# A helical minibinder against a bacterial CopC domain

A lone glutamate stands out in this site on a bacterial CopC domain-containing protein. It is the only acidic residue on a surface made largely of hydrophobic and basic ones, and it sits in a loop, just after a run of alanines.

The target sequence is: MQFMRMTGQALSIGLILSVLSVQALGHSALKGSFPAKGSELNVRPDTISLEFNGPVRLVKFELTVGGNKISTDFLAAAEPLGSYEISVGESSIGQFEADFSIIGADGHLVRDTLSFSVK

The starting minibinder, 65 residues long, is: DDEEKEILIKILKILQRIAQKLEYILQQSNKGNKIYDLDDDELEIVAQMYFKVMEAIKAVKKELQ

Modelled complex:
């Protein structure tokens, strides 16, 4: 009778993936942005930059000022990226809020926001 | 094999059409079109389908090289 062993490689691969999954469960939080969170600007930026602590898929990006939608050049990307630059279509002053959604390595959707103001 | 290449080209065209439809759904959802209003669970599923189709397209293109 052949002895069926759980291979050491299968256990080692499972352990490595479990460790990586724990790090990925911290999700790829926004590492930085331009404009910075909570900043006040005198001139509307032409682009919004998002930097993540790892590659993510940005699948939603909505920009508002005073509750009114602002057009952007955002298109959902098929490839994960560590950073995104999104062009802002209209000039405006007021309280800007970017509501966005990412899918990280764990495949789960996470929502976040970026707020800034332009005088 | 020319016959295998012709089958792969047909598969590629079908996958590309599926990808275009999924991309349109994601785009309309982002614009706030209520017909394509996706909650978080729906957005996750549709986006994952789109990513898988795009990976399949890449694999077929690599086979055609």
């Amino acid at each position: 009778m052949q002895f069926m062993r759980m291979t050491g490689q299968a256990l080692s691969i499972g352990l490595i993936l479990s460790v990586l999954s724990v790090q990925a469960l911290g999700h790829s939080a926004l590492k930085g942005s331009f404009p910075a969170k909570g900043s006040e600007l005198n001139v509307r930026p032409d682009t919004i930059s998002l930097e993540f602590n790892g590659p993510v898929r940005l699948v939603k990006f909505e920009l508002t000022v005073g509750g009114n939608k602002i057009s952007t050049d955002f298109l959902a990307a098929a490839e994960p990226l560590g950073s995104y630059e999104i062009s802002v279509g209209e000039s405006s002053i007021g309280q800007f809020e970017a509501d966005f959604s990412i899918i990280g390595a764990d495949g789960h959707l996470v929502r976040d926001t970026l707020s800034f103001s332009v005088k | 094999d020319d016959e295998e290449k012709e089958i792969l080209i047909k598969i590629l065209k079908i996958l590309q059409r599926i990808a275009q439809k999924l991309e349109y759904i994601l785009q309309q959802s982002n614009k706030g079109n209520k017909i394509y209003d996706l909650d978080d669970d729906e957005l996750e599923i549709v986006a994952q389908m789109y990513f898988k189709v795009m990976e399949a397209i890449k694999a077929v293109k690599k086979e055609l090289q």

Every verdict on binding here, like every structure, comes from computation rather than measurement.

In the starting model, binder helix 1 meets the target loop from Phe74 to Ala76 and hydrogen-bonds to the backbone of target Phe61. Helix 2 crosses the target strands that carry Val59, Ile103 and Leu109, then reaches the loop at Ala78 and that glutamate, Glu79. All mutations are in the binder, and each design is made from the running best and compared with it.

## Helix 2 across the strands

If you make Asp40Trp, predicted binding goes down. Binder Asp40 rests against target Leu109 and forms a salt bridge with target Arg111, whereas the tryptophan variant cannot be placed with confidence. Losing the charge pair is a plausible cause, though the added bulk may also matter.

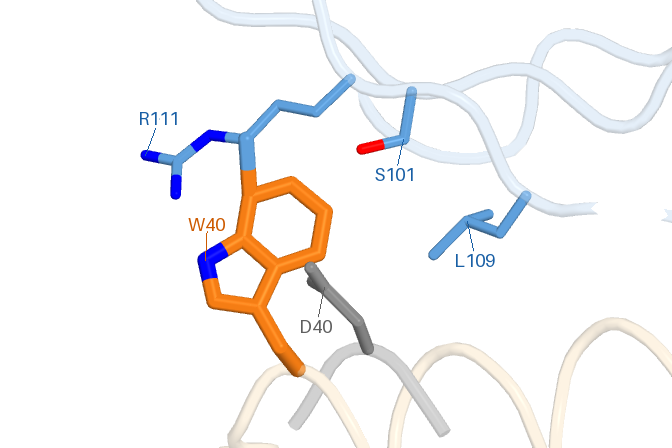
Binder Asp40Trp beside target Ser101, Leu109 and Arg111, with the old side chain gray, the new one orange and target residues blue. Each close-up shows one of several predicted models, with close polar atoms joined by dashes; the text goes by what most predictions agree on, which may be fewer bonds.

The computed binding verdict on Phe51Ile + Met54Tyr is an improvement, and this design becomes the running best. Binder Ile51 keeps the phenylalanine's contacts with target Arg57 and Ile103 but gives up Val59 and Ala78. Binder Tyr54 lies on target Ala78, as the methionine does, and adds packing and a hydrogen bond to Glu79. A hydroxyl is a natural partner for that carboxylate, but either mutation could be responsible.

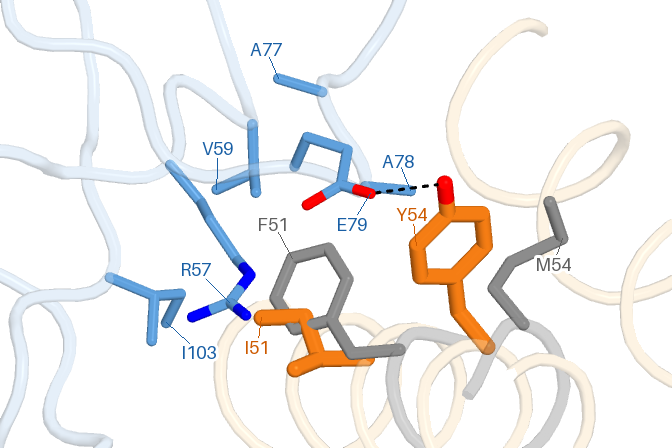
Binder Phe51Ile + Met54Tyr among target Arg57, Val59, Ala78, Glu79 and Ile103.

In the Gln48Tyr variant, modelled recognition of the target is poorer than in the running best. Binder Gln48 hydrogen-bonds to the backbone of target Gly107, while the tyrosine only leans on that residue. A glycine offers a ring little to grip, so the exchange is probably a poor one.

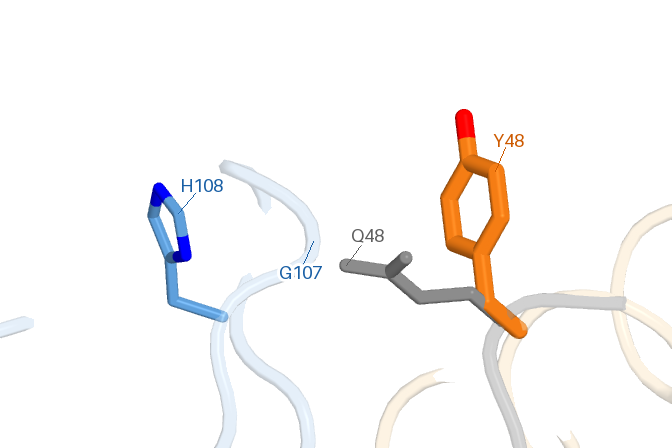
Binder Gln48Tyr next to target Gly107 and His108.

Computed against the running best, Leu43Lys is strongly negative for binding. Binder Leu43 sits against target Lys60 and Leu109, and with lysine there the model settles on no reliable arrangement. The likely trouble is a positive charge placed beside both another lysine and a hydrophobic side chain.

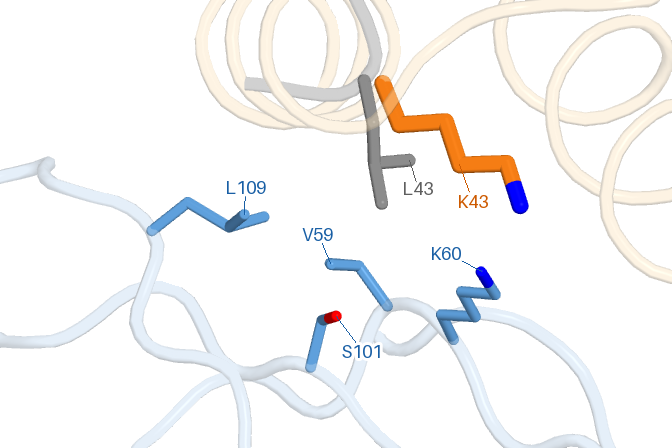
Binder Leu43Lys, laid onto the earlier design's pose, with target Val59, Lys60, Ser101 and Leu109.

## The exposed backbone at target Phe61 and Gly107

Modify the binder through Asn30Asp + Tyr50Leu, and its predicted affinity falls sharply. Binder Asn30 hydrogen-bonds to the backbone of target Phe61 and touches Phe74, while binder Tyr50 covers target Ala78. The variant's placement is too uncertain to read new contacts. Aspartate lacks the amide's hydrogen-bond donor, which may matter, but the ring at binder position 50 is lost at the same time.

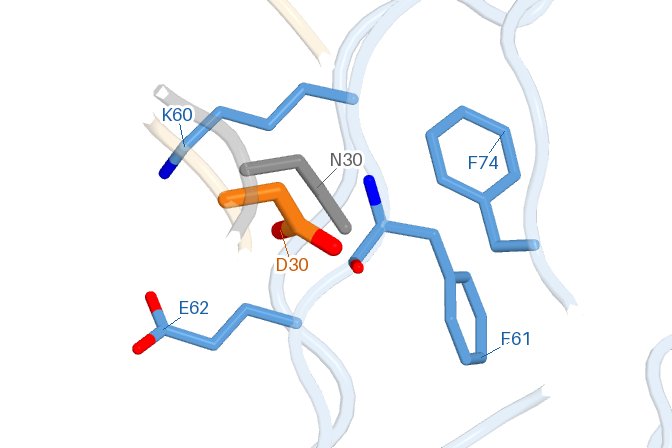
Binder Asn30Asp near target Lys60, Phe61, Glu62 and Phe74.

The takeaway for Gln48Leu + Glu55Ser is that expected binding holds about steady, so the running best stays. Binder Leu48 replaces the hydrogen bond to target Gly107 with simple packing. Binder Ser55 leaves the interface, giving up a salt bridge to target Arg57 but also removing a negative charge near target Glu79. These gains and losses may cancel.

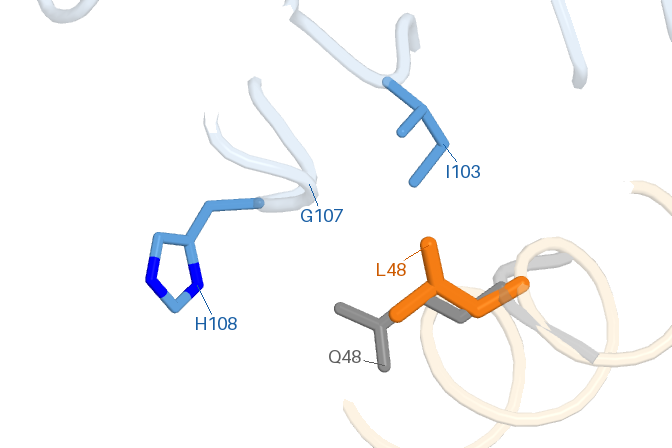
Binder Gln48Leu with target Ile103, Gly107 and His108.

If you make Gln48Asn, predicted binding goes up, and the mutation is carried forward. Both amides hydrogen-bond to the backbone of target Gly107, so the contacts do not explain the gain. Perhaps the shorter side chain gives up less freedom in making the same bond.

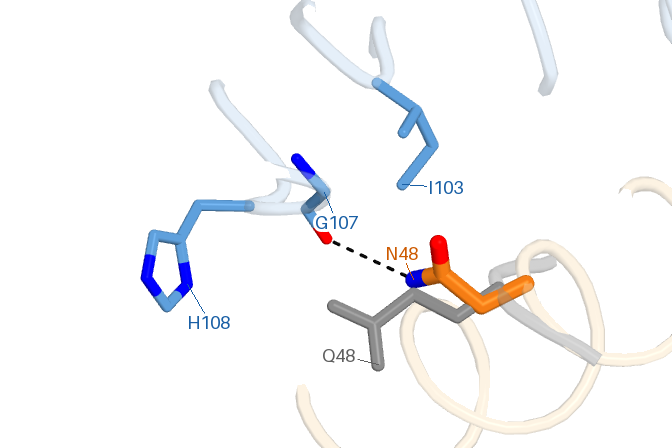
Binder Gln48Asn alongside target Ile103, Gly107 and His108.

## The surface around target Val59 and the alanine loop

For Asn30Phe + Ala47Met, the modelled binding verdict is much worse. Binder Phe30 contacts target Val59, Phe74 and Ala76 but cannot make the asparagine's bond to Phe61. Binder Met47 meets target Val59 and Ile103, just as alanine does. Meanwhile binder Leu26 comes off target Ala76, and binder Ile51 off target Ile103, suggesting that one or both larger side chains wedge the surfaces apart.

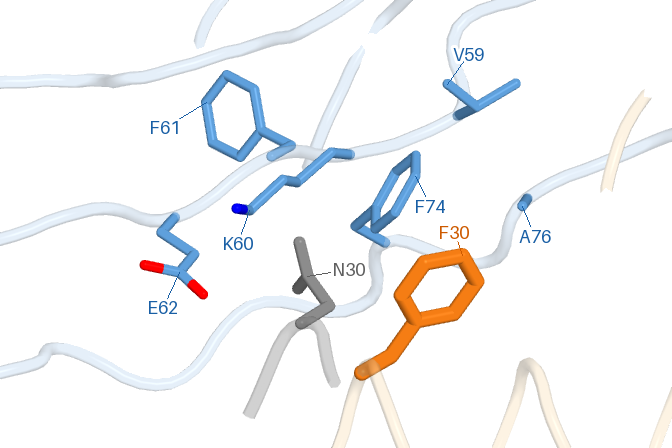
Binder Asn30Phe amid target Val59, Phe61, Phe74 and Ala76.

The Leu43Val variant is predicted to recognize the target less well than the running best. Valine keeps the contact with target Leu109 but no longer reaches Lys60. Hydrophobic character alone seems insufficient here, and the leucine's length probably counts too.

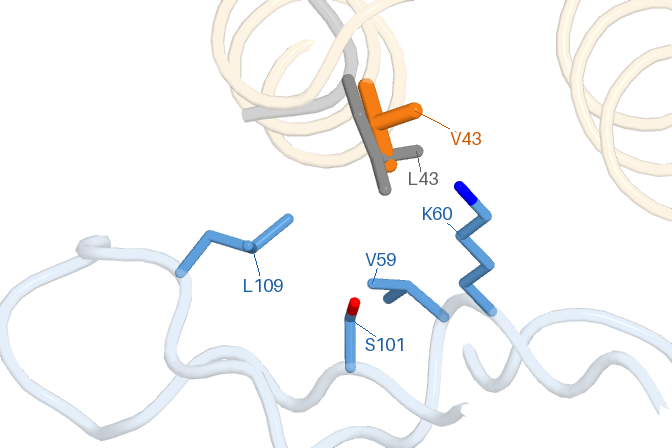
Binder Leu43Val facing target Val59, Lys60, Ser101 and Leu109.

Set against the running best, Leu26Thr comes out heavily negative for computed binding. Binder Leu26 rests on target Ala76, whereas threonine only grazes it and Val59. Binder Ala47 also loses target Ile103. A short, polar side chain apparently underfills this nonpolar spot, with effects that extend to the other helix.

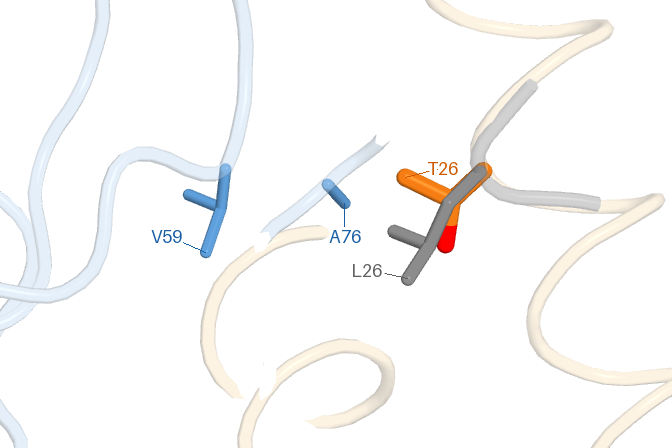
Binder Leu26Thr opposite target Val59 and Ala76.

With Tyr50Phe, the binder's predicted affinity rises, giving a new running best. Either ring lies on target Ala78, so the contacts show no clear reason. One reading is that the alanine's methyl group suits a plain ring, and the hydroxyl sheds water without gaining a partner.

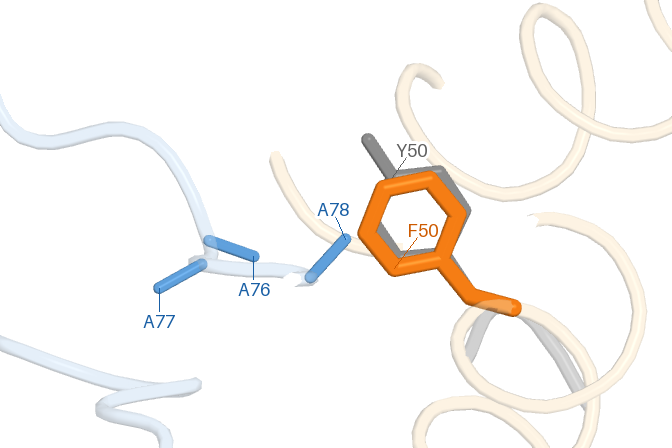
Binder Tyr50Phe by target Ala76, Ala77 and Ala78.

## The target strand from Gly107 to Leu109

The takeaway for Glu44Tyr + Ile51Lys is that modelled binding deteriorates badly. Binder Glu44 lies along target His108 and Leu109 and hydrogen-bonds to the Leu109 backbone. Tyrosine still touches Leu109 but bonds to target Gly107, while binder Asn48 switches from Gly107 to target Arg57. Binder Lys51 loses target Ile103 and remains beside the like-charged Arg57, and binder Tyr54 loses its bond to target Glu79. Either mutation could drive this rearrangement.

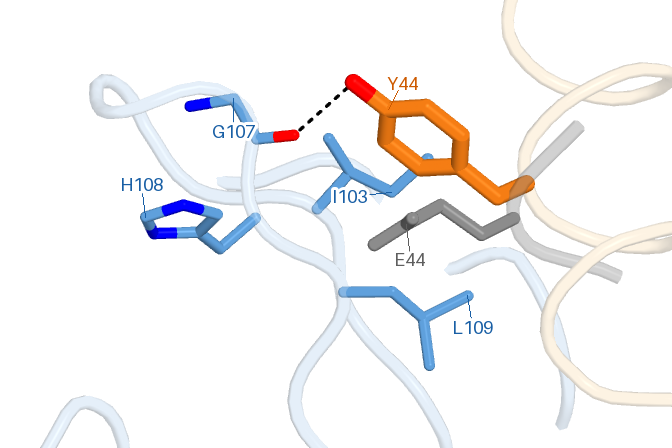
Binder Glu44Tyr with target Ile103, Gly107, His108 and Leu109.

If you make Lys31Asp + Glu44Tyr + Asn48Leu, predicted binding goes far down. Binder position 31 only brushes target Lys69, whichever charge it carries. Binder Tyr44 again bonds to target Gly107 in place of Leu109, and binder Leu48 trades the asparagine's hydrogen bond for packing. Both now touch target Ile103, which binder Ala47 loses. Tyr44 is a suspect, being shared with the previous design, but neither design isolates it.

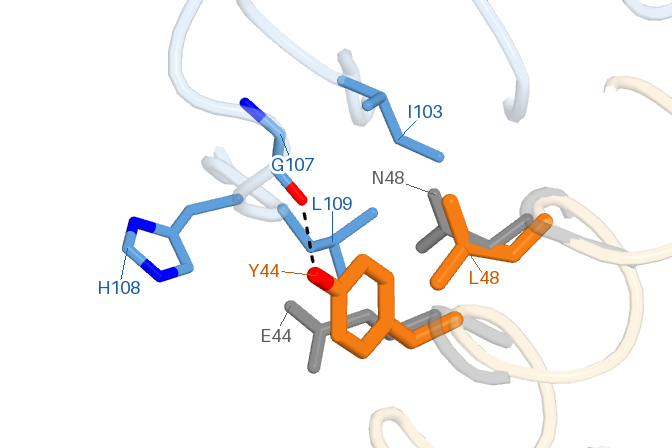
Binder Glu44Tyr + Asn48Leu beside target Ile103, Gly107, His108 and Leu109.

## The rim at target Lys60 and Ala78

The computed binding verdict on Lys13Pro + Ser29Tyr + Val53Thr is favorable, and all three are carried forward. Binder Ser29 has no lasting target contact, but Tyr29 lies against target Lys60, whose long aliphatic stem suits a ring. Binder Asn30 gains a bond to the backbone of target Val59, and binder Leu43 now touches that valine. Binder positions 13 and 53 stay off the interface. Tyr29 is the tempting explanation, although indirect effects are possible, particularly from a proline in a helix.

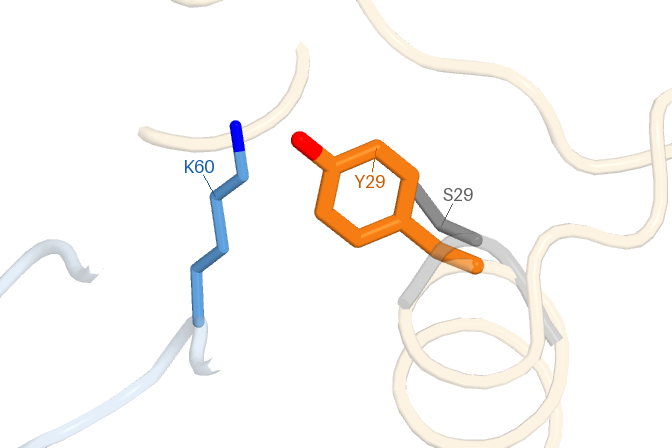
Binder Ser29Tyr next to target Lys60.

In the Ala19Phe + Asp39Asn variant, predicted recognition improves, and it takes over as the running best. Binder Phe19 just reaches target Ala78, where alanine makes no steady contact, and position 39, in the binder's loop, remains out of contact. Binder Phe50 gains target Ala76, while binder Leu43 loses target Val59. The new ring may help seat Phe50, but these small shifts do not settle which mutation matters.

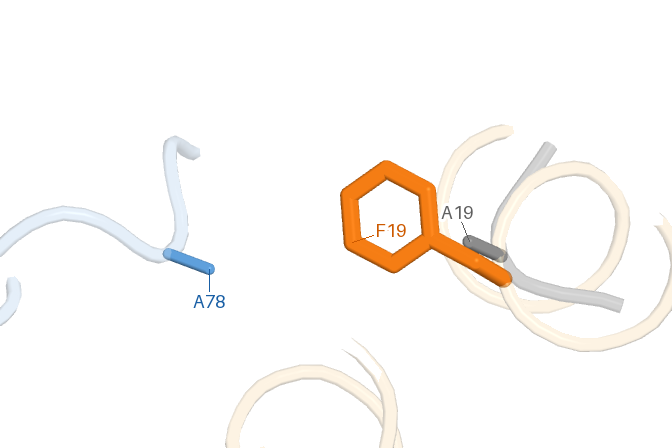
Binder Ala19Phe near target Ala78.

Computed against the running best, Phe19Tyr + Tyr29Val + Leu43Gln is strongly negative for binding. Binder position 19 still only skims target Ala78. Both Val29 and Gln43 of the binder lose target Lys60, though the glutamine keeps Leu109, and binder Asn30 loses its bond to target Val59. Uncovering the lysine's stem is a reasonable, if unproven, explanation.

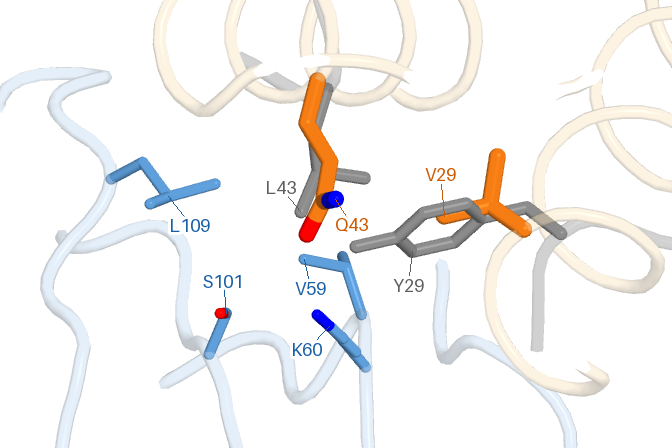
Binder Tyr29Val + Leu43Gln around target Val59, Lys60, Ser101 and Leu109.

## The target loop from Phe74 to Ala78

Change the binder through Phe50Leu, and its expected affinity falls. Binder Phe50 spans target Ala76, Ala77 and Ala78, while leucine reaches only Ala78. Binder Phe19 settles onto that alanine, and binder Asp40 loses its packing against target Arg111. A broad, flat ring appears to cover these small residues better than a branched chain.

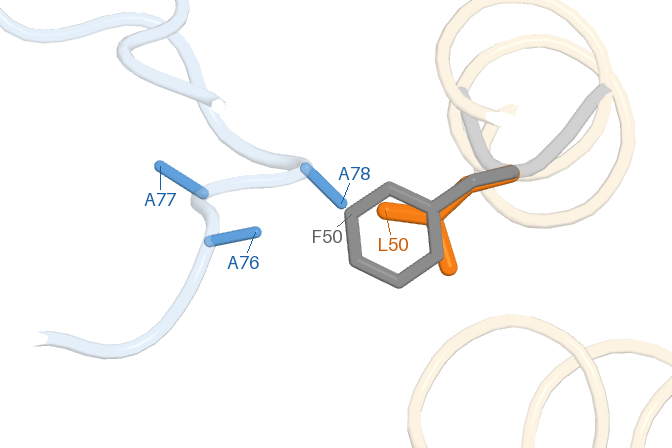
Binder Phe50Leu over target Ala76, Ala77 and Ala78.

The takeaway for Asn30Tyr + Glu44Asn is that predicted binding deteriorates greatly. Binder Tyr30 keeps a bond to target Val59 and spreads over Phe74, Leu75 and Ala76, but loses the Phe61 bond. Binder Asn44 still touches target Leu109 but loses its backbone bond and the His108 contact. Binder Leu26, Tyr29 and Asp40 also lose packing. The added surface apparently cannot repay these losses, though the two mutations cannot be judged separately.

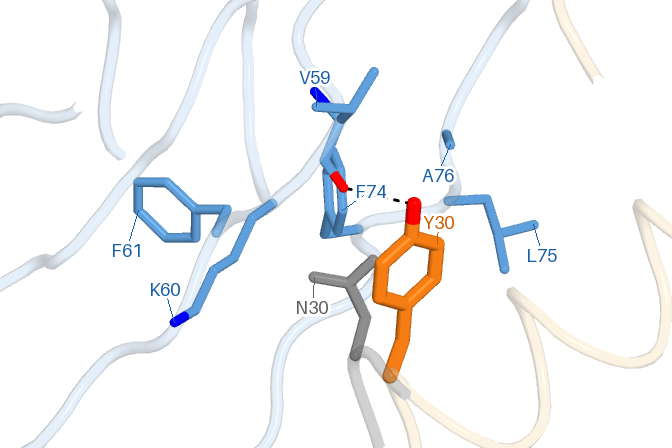
Binder Asn30Tyr among target Val59, Phe61, Phe74, Leu75 and Ala76.

## The whole interface

The best design overall is the one that adds Ala19Phe + Asp39Asn, and it also carries Lys13Pro, Ser29Tyr, Gln48Asn, Tyr50Phe, Phe51Ile, Val53Thr and Met54Tyr. It is predicted to bind far better than the start, and its interface is modelled with confidence.

Its sequence is: DDEEKEILIKILPILQRIFQKLEYILQQYNKGNKIYDLNDDELEIVANMFIKTYEAIKAVKKELQ

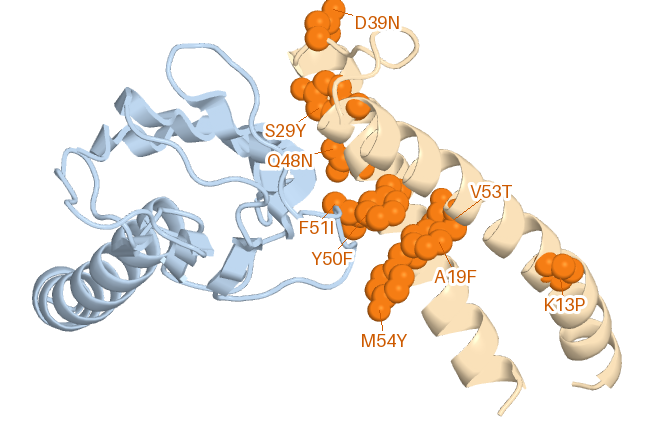
The whole final complex, with the target pale blue, the binder pale orange and side chains that differ from the start as orange spheres.

The predictions favor a binder that meets the target's exposed backbone with polar, nonaromatic side chains: Asn30 for target Val59 and Phe61, Glu44 for target Leu109, and Asn48 for target Gly107. Only position 48 is tested alone, so the case for the other two rests on combined mutations.

They also favor closely fitted hydrophobic residues, with binder Leu26 on target Ala76, binder Leu43 against target Lys60 and Leu109, and binder Phe50 across the alanine loop. Binder Asp40 supplies an acidic partner for target Arg111. With less direct support, the binder benefits from a small Ala47 and a nonpolar Ile51 over target Ile103, and from Tyr29 and Tyr54 against target Lys60 and Glu79, respectively.

The predictions argue against shortening either leucine or making it polar, putting tryptophan at binder position 40 or tyrosine at 48, and removing the ring at 50. Aromatics at binder positions 30 and 44 also deserve caution, since every design carrying one loses an existing backbone hydrogen bond and is predicted to bind much more weakly.